The target was protease synthase and sporulation negative regulatory protein PAI 1, from Pseudoalteromonas.

Target sequence: MPNATIRPAVPSDALKLAALSIQVWLDTYAVQGLRQEYAEYALSTFTETYFISLLQQEEISIYIATHQGAIQGYIQANRHSRYHQQDLGFEVERLYVLGRFQGCGIGRRLLSHMVDKLGERYWLYTWVENESNRFYEKLGLALIGKHRFQFHQWEIENNVYHAQGISHTAL

Starting minibinder sequence: MLELLEERTLENIPGYKSLEVKLFRREEDGKLVLRAEIYHWLKNGVAQLIFFEEYEDPSEEEMRNAMEYIEYAAKHITFRI

Predicted complex (target, then binder):
């Protein structure tokens, strides 16, 4: 089980990141089938060029979980993004694990690794219908608000979660 | 009364191709309200408001950083985790 290693992504990983992202994103959002606008989003967004560009941005950190050269998941963090202009620590922009490897602790390991690198304060938002809400609730993150945007004819509603860091009140 | 302070068009935004960001102010019940809006132009030529935030009695820093913030938010508006 814990045979995957975690390392920073490099430009030669970009095509694998794109392919993995398409699979995970479609599995998450195409709950009643694939709509035209969603297909266009997935294929136009998750490209090799897109991930190469992300890797050049100072505020972006990407770590991958890999086993014998095969990527199983990744975490993408942004140190500059804010919720309502508030500095809540880094944003977890994506925490994608291939479906076959979900439930194996890879997501928790990737998140712990990013916390080790960027600090204990972080935030994220995730679609209210996403199964990952349970994951963040089990981790004890505080639900601090909602984030809603229109995507064509659909309102996309997200829960906003925040990890405030470790309390030492039990000392 | 909503007063437009600044606007910009952003290109190559995932899921939208382009967005417009607009920053407004108004007075409401003796308070200054800063409002930031993000629009998407639909195929039929109608502008659709896709996101907004408001700040009551914004700090000098919030006023100063508002355009940069909403522009950055627009570049990152779409699907997350």
């Amino acid at each position: 089980m814990p045979n995957a290693t975690i390392r920073p992504a490099v430009p030669s990983d970009a095509l694998k990141l794109a392919a993995l992202s398409i699979q995970v994103w479609l599995d998450t959002y195409a709950v009643q089938g694939l709509r035209q606008e969603y297909a266009e989003y997935a294929l136009s967004t998750f490209t090799e060029t897109y991930f190469i560009s992300l890797l050049q941005q100072e505020e972006i950190s990407i770590y991958i979980a890999t086993h014998q050269g095969a990527i199983q998941g990744y975490i993408q963090a942004n140190r500059h993004s804010r919720y309502h202009q508030q500095d809540l620590g880094f944003e977890v922009e994506r925490l994608y694990v291939l479906g076959r490897f979900q439930g194996c602790g890879i997501g928790r390991r990737l998140l712990s690794h990013m916390v080790d690198k960027l600090g204990e304060r972080y935030w994220l938002y995730t679609w209210v219908e996403n199964e990952s809400n349970r994951f963040y609730e089990k981790l004890g993150l505080a639900l601090i608000g909602k984030h809603r945007f229109q995507f064509h004819q659909w309102e996309i509603e997200n829960n906003v979660y925040h990890a405030q860091g470790i309390s030492h009140t039990a000392l | 009364m909503l007063e437009l302070l600044e606007e910009r068009t952003l290109e190559n935004i995932p899921g939208y191709k382009s967005l417009e960001v607009k920053l407004f102010r108004r007075e409401e019940d003796g308070k200054l309200v800063l409002r930031a809006e993000i629009y998407h132009w639909l195929k039929n030529g109608v502008a659709q408001l896709i996101f907004f935030e408001e700040y009551e009695d914004p700090s000098e820093e919030e006023m100063r950083n508002a355009m940069e913030y909403i522009e950055y938010a627009a570049k990152h508006i779409t699907f997350r985790i």

All structures and effects on binding described here were computed predictions, not measurements.

The first design changed the binder's E to R at position 53, E to I at position 62 and I to K at position 77. E53 had hydrogen-bonded to the target's H84, E62 had grazed its Q85, and I77 had rested against its F149. With these changes installed, the design was predicted to be a far inferior binder. It could not be placed reliably on the target. Reversing a charge beside target H84 or adding one beside F149 may have hurt, but neither effect was isolated.

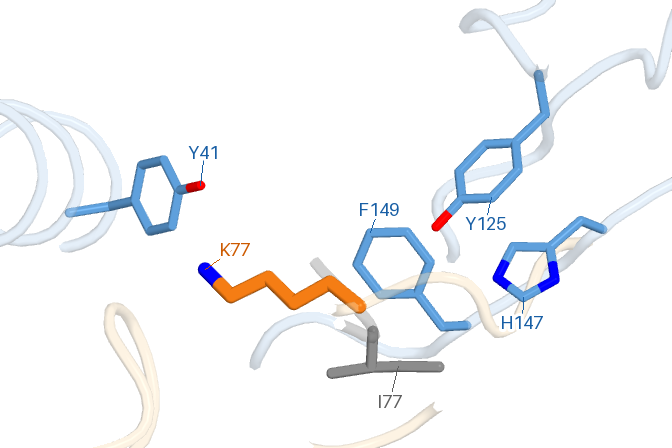
I to K at position 77, overlaid on the earlier pose, with the old side chain gray, the new one orange and target Y41, Y125, H147 and F149 blue. Throughout, dashed lines are the polar contacts of just the one model drawn; the text counts only contacts that most of the models share.

The next design changed Q to H at position 48, where the glutamine had hydrogen-bonded to the backbone of target H152. Once the binder acquired this histidine, the modelled complex was much less stable. No dependable arrangement emerged, perhaps because the rigid ring could not reproduce the reach of glutamine's amide.

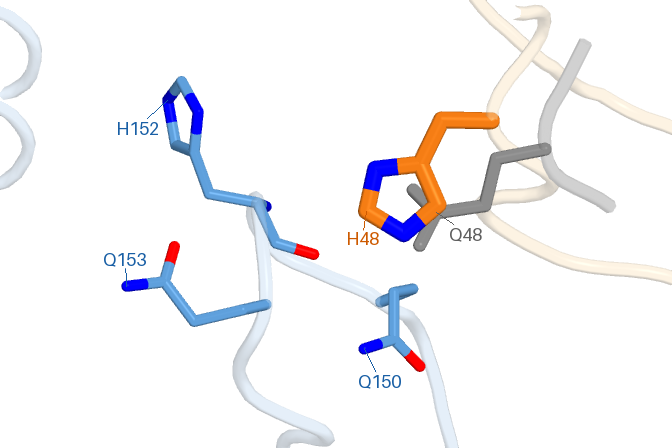
Q to H at position 48, near target Q150, H152 and Q153.

Three changes came together: E to F at position 53, Y to E at position 72 and H to S at position 76. E53 had bonded to target H84, Y72 had hydrogen-bonded to target N78 while touching H80 and S81, and H76 had made only glancing contacts. As a variant of the incumbent, still the starting sequence, this was a weaker predicted binder. Its position was too uncertain to show which change mattered.

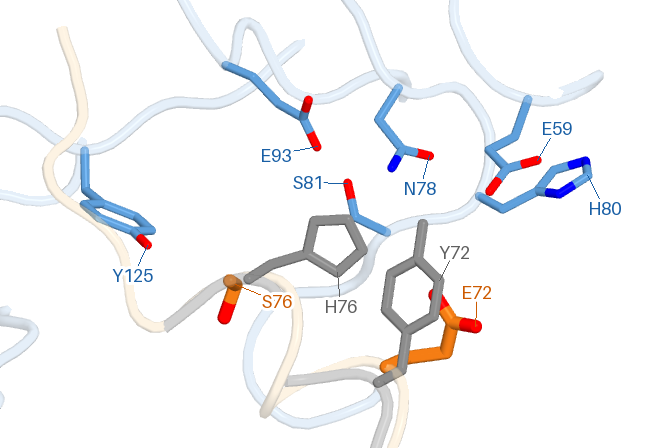
Y to E at position 72 and H to S at position 76, with target N78, H80, S81 and E93.

Another design changed G to K at position 15, E to F at position 62 and F to M at position 79. G15 and E62 had hardly met the target, whereas F79 had nestled among its W25, Y29, Y38, Y41, F149, F151 and I156. The short version: binding was expected to be much worse. No trustworthy placement was found. Removing a ring from such an aromatic pocket was the natural suspect, though the other changes could have contributed.

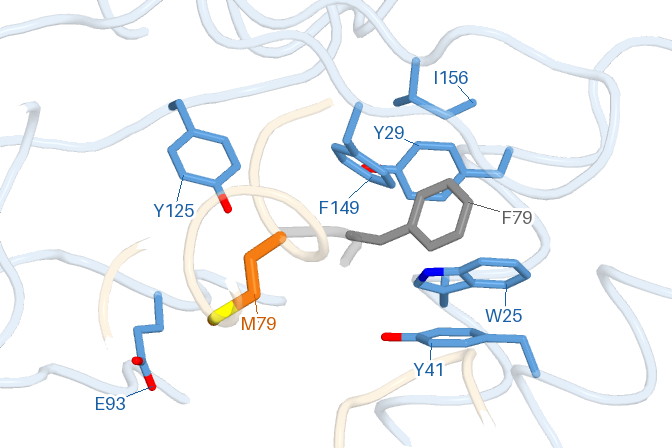
F to M at position 79, overlaid on the earlier pose, among target W25, Y29, Y41, F149 and I156.

Changing E to L at position 54 altered a strand residue that had only brushed target H84. With leucine installed, the computation gave a far inferior binder. The complex had no well-defined geometry, and the faint original contact did not explain so large a loss.

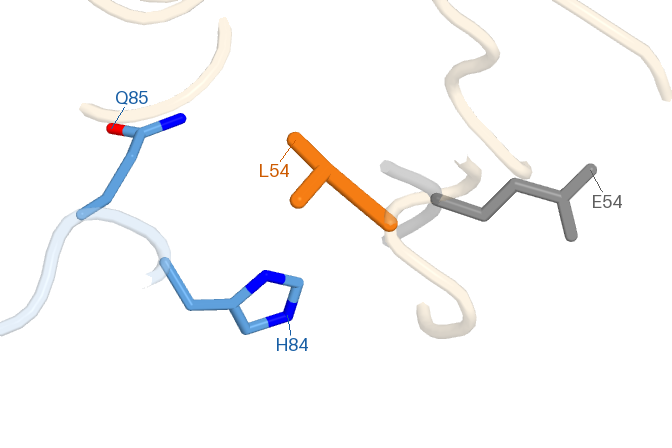
E to L at position 54, overlaid on the earlier pose, near target H84 and Q85.

Next came R to N at position 80. The arginine had formed salt bridges with target E91 and E93, lain against Y125, and bonded through its backbone to Y29. With asparagine there, the complex was predicted to be about as stable as before, and the incumbent stayed. N80 kept the backbone bond and hydrogen-bonded to target E91 and Y125, while binder T78 lost its bond to target Y41. Neutral hydrogen bonds could apparently stand in for the charge pairs.

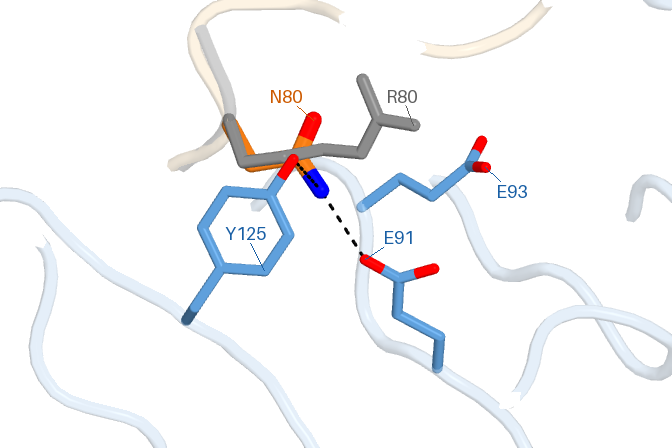
R to N at position 80, with target E91, E93 and Y125.

Y to E at position 72 was then tried alone, replacing the helix residue that met target N78, H80 and S81. This variant of the incumbent was modelled as a weaker binder. Its contacts could not be read reliably, but glutamate probably lacked the reach and flat surface of tyrosine.

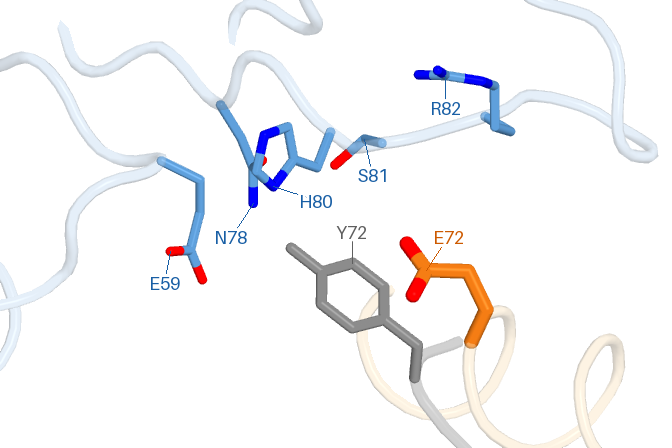
Y to E at position 72, with target E59, N78, H80 and S81.

The following design combined P to M at position 14, G to L at position 15 and R to N at position 80. P14 and G15 had skimmed the target around Y41, and R80 had paired with its E91 and E93. In short, the prediction was little change in binding, and nothing was carried forward. L15 now leaned on target Y41 and N80 bonded to the backbone of target E93, but binder Y16, I77 and T78 each lost contacts. Gains and losses may have cancelled.

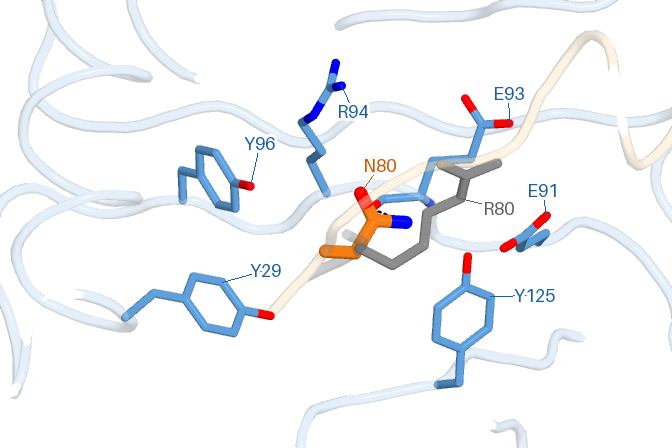
R to N at position 80, with target Y29, E91, E93 and Y125.

R to H at position 80 again replaced the arginine that bridged target E91 and E93. With histidine installed, the design was predicted to be a superior binder and became the incumbent. H80 retained the backbone bond to target Y29, hydrogen-bonded to E91 and Y125, and sat against Y125. Asparagine had made similar bonds without a gain, so the fit of the ring may have made the difference.

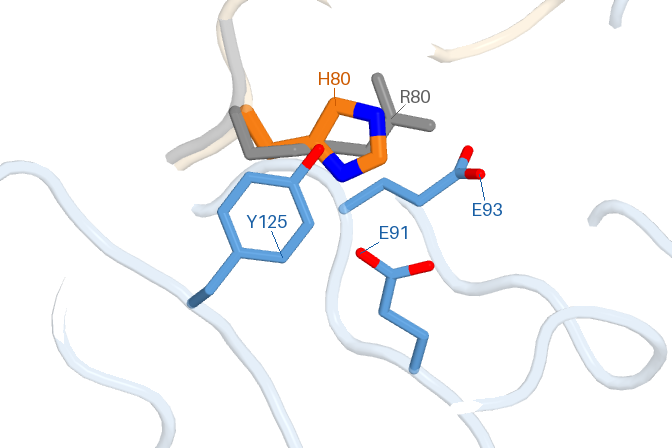
R to H at position 80, with target E91, E93 and Y125.

That incumbent received H to R at position 76, T to W at position 78 and H back to R at position 80. H76 had grazed target N78, E93 and Y125, T78 had bonded to target Y41 and Y125, and H80 to target E91 and Y125. Once the binder acquired these changes, the computed complex was more stable, and all were kept. R76 formed a salt bridge with target E93, R80 formed one with target E91, and W78 lay against target Y41 and F149. A separate partner for each acid and more aromatic packing plausibly helped, though the credit could not be divided.

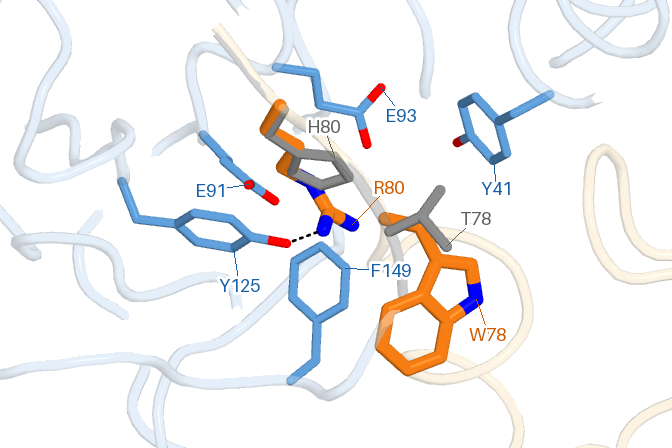
H to R at position 80 and T to W at position 78, with target Y41, E91, E93, Y125 and F149.

Then came K to L at position 43, L to F at position 49 and I to P at position 77. K43 had formed a salt bridge with target E40, and L49 had brushed target Q150. I77 had touched target H147 and bonded through its backbone to Y125. As a variant of the incumbent, this was a weaker predicted binder. P77 settled against target E93 and R94, but L43 had no lasting contact, F49 remained marginal, and binder I50 stopped packing against target Q150. The missing salt bridge or a disturbed strand could have been responsible.

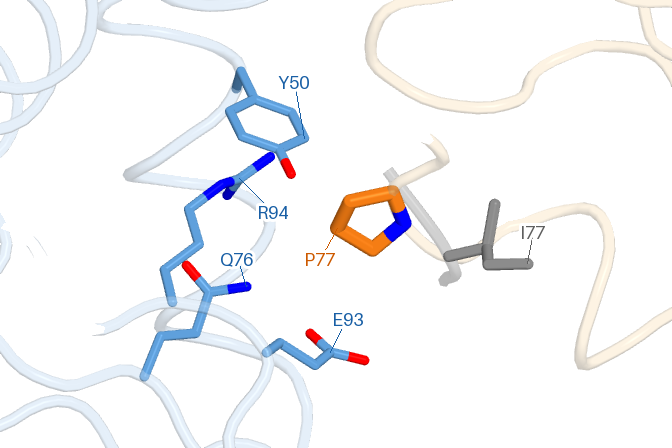
I to P at position 77, with the old binder overlaid on the new pose, near target E93 and R94.

Q to H at position 48 was retried on this incumbent, where Q48 touched target Q150 and H152 and bonded to the latter's backbone. The short version: predicted binding was worse. H48 only grazed target H152, supporting the idea that glutamine's hydrogen bond mattered.

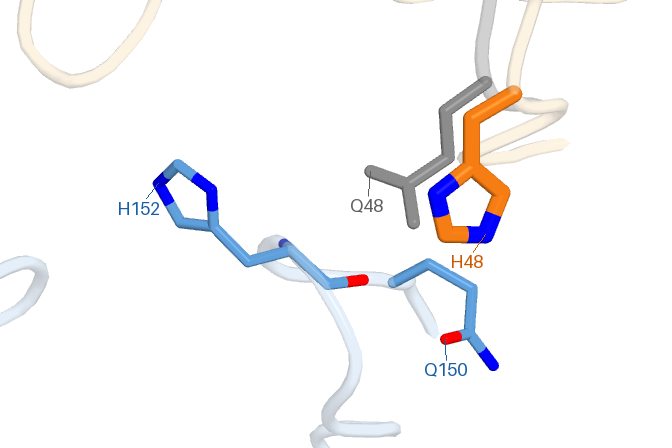
Q to H at position 48, beside target Q150 and H152.

Another design changed H to S at position 40, Y to T at position 55 and F to V at position 79. H40 had skimmed target H152, Y55 had covered target H84 and Q85, and F79 had filled the aromatic pocket. With these smaller residues installed, the binder was expected to be inferior. S40 and T55 made no persistent contact, and V79 touched target E93 instead of the pocket. Binder R80 and I81 also lost backbone bonds. Lost aromatic packing at either site was a likely cause.

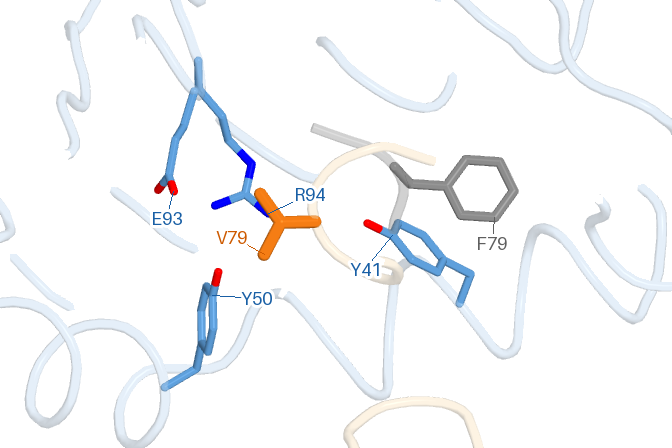
F to V at position 79, with the old binder overlaid on the new pose, near target Y41, E93 and R94.

H to Q at position 40 replaced a residue that had scarcely reached target H152. With glutamine there, the modelled complex was about as stable as before, so the incumbent stood. Q40 was equally peripheral, which probably explained the tolerance, although binder I77 gained contact with target R94.

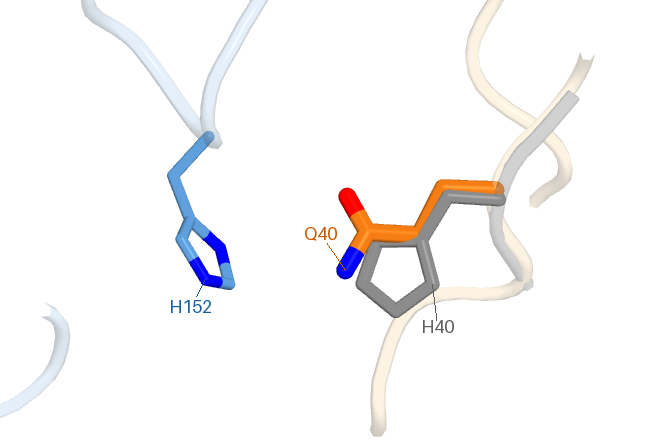
H to Q at position 40, beside target H152.

L to F at position 49 was next made alone, at a strand residue that had only brushed target Q150. This variant was computed to be a much weaker binder than the incumbent. It had no reliable placement, and the contacts offered no explanation. The larger ring might have distorted the strand carrying binder Q48 and I50.

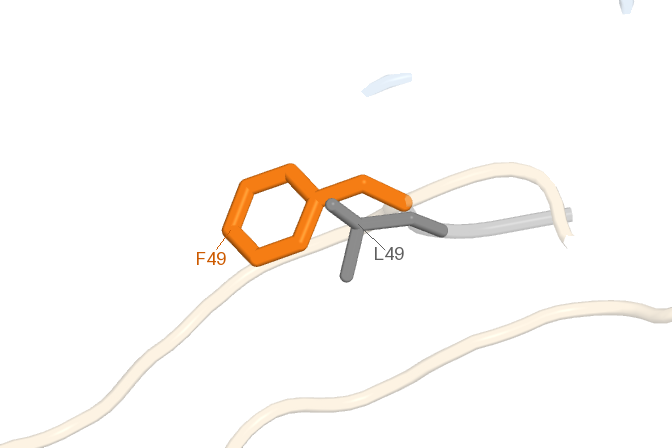
L to F at position 49, with no target residue close enough to draw.

A further design changed Y to I at position 16, R to K at position 76 and I to P at position 77. Y16 had rested on target F151, R76 had paired with target E93, and I77 had met target Y125 and H147. In brief, worse binding was predicted. I16 lost steady contact, K76 turned to target S81 and E91, and P77 lay against target E93 and R94. Losing the ring or redirecting the salt bridge may have been costly.

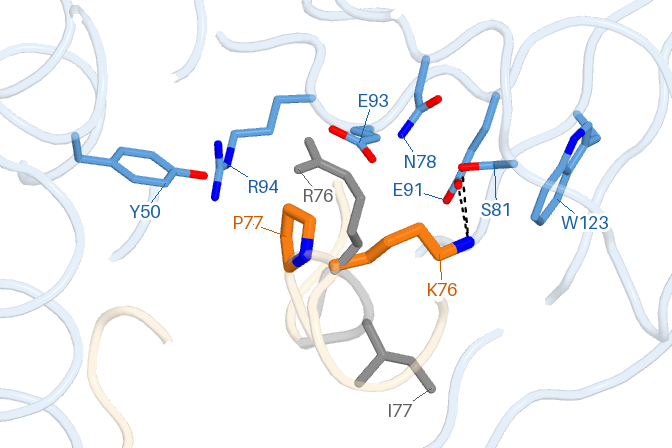
R to K at position 76 and I to P at position 77, with target S81, E91, E93 and R94.

I to P at position 77 was then made by itself, replacing the residue that met target Y125 and H147. With proline installed, the design was a superior predicted binder and became the incumbent. P77 again packed against target E93 and R94. Binder Y55 gained a hydrogen bond to target Q85, Y69 gained one to the backbone of target R82, and W78 reached target H147, although F79 lost touch with target Y38. Proline restricts backbone motion and may have held the loop in a suitable shape. The earlier losses with P77 therefore probably arose from the accompanying changes.

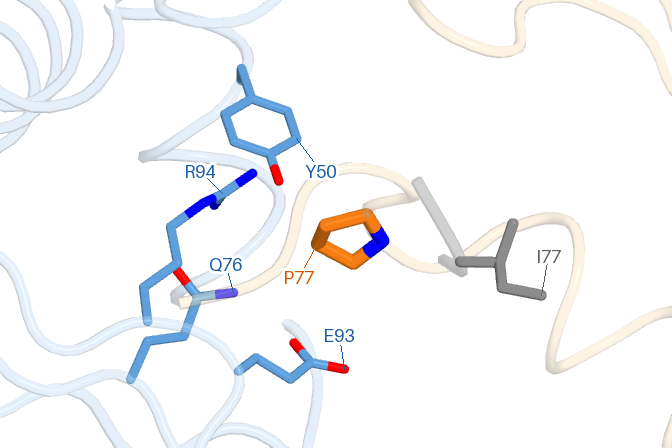
I to P at position 77, with the old binder overlaid on the new pose, near target Y50, Q76, E93 and R94.

The next design changed W to K at position 41, L to F at position 49 and E to D at position 53. W41 had made no steady target contact, L49 had grazed target Q150, and E53 had both bonded to and pressed against target H84. Once the binder acquired these changes, the predicted complex was far less stable. K41 and F49 added no contacts, D53 kept only the hydrogen bond, and binder P14 and Y16 lost their hold on target T45, Q150 and F151. These indirect losses suggested a shift in the binder's fold, with F49 a suspect given its effect alone.

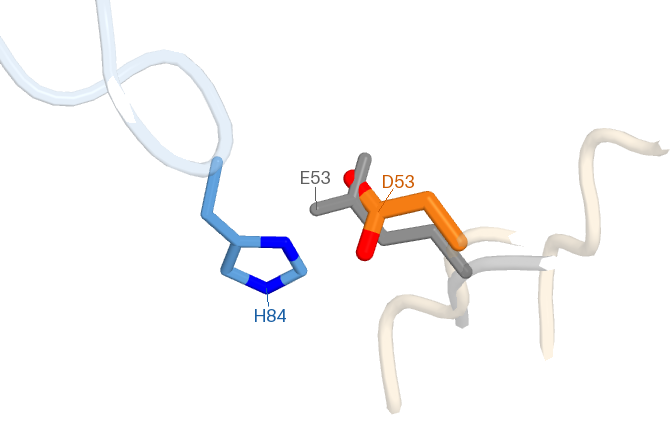
E to D at position 53, beside target H84.

The best design overall thus carried H to R at position 76, I to P at position 77 and T to W at position 78. It was predicted to bind far better than the start, with a confidently modelled interface.

Final sequence: MLELLEERTLENIPGYKSLEVKLFRREEDGKLVLRAEIYHWLKNGVAQLIFFEEYEDPSEEEMRNAMEYIEYAAKRPWFRI

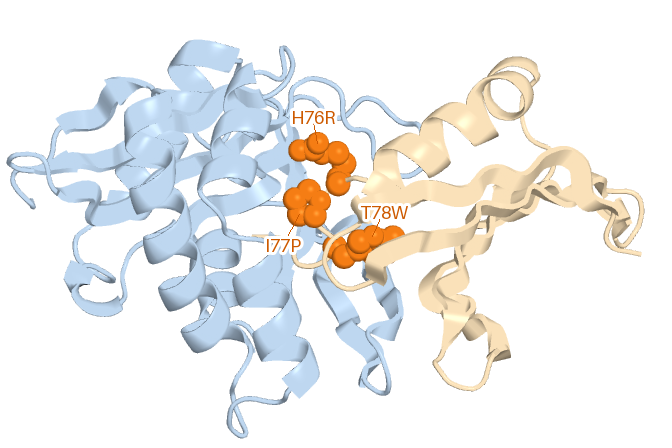
The final complex, with the target pale blue, the binder pale orange and the side chains that differ from the start as orange spheres.

The predictions favored a binder whose C-terminal loop matched both the acidic and the aromatic parts of this target. That meant arginine at 76 facing target E93, proline at 77 against target E93 and R94, tryptophan at 78 beside target H147 and F149, and phenylalanine at 79 in the aromatic pocket. The benefit of proline was isolated, whereas R76 and W78 arrived together. Position 80 accepted arginine, histidine or asparagine, each able to bond to target E91. Binder I81, never varied, lay among target V92, L95, L124 and Y136.

Elsewhere, the favored designs kept glutamine at 48 for the backbone of target H152, backbone pairing between I50 and target Q150, and tyrosine at 16 against target F151. Glutamate at 53 and tyrosines at 55, 69 and 72 covered the target's stretch from N78 to Q85. The predictions disfavored histidine at 48, glutamate at 72, and combinations that removed the ring at 79. They also strongly disfavored phenylalanine at 49 and leucine at 54, so having little contact with the target did not make a position safe to change.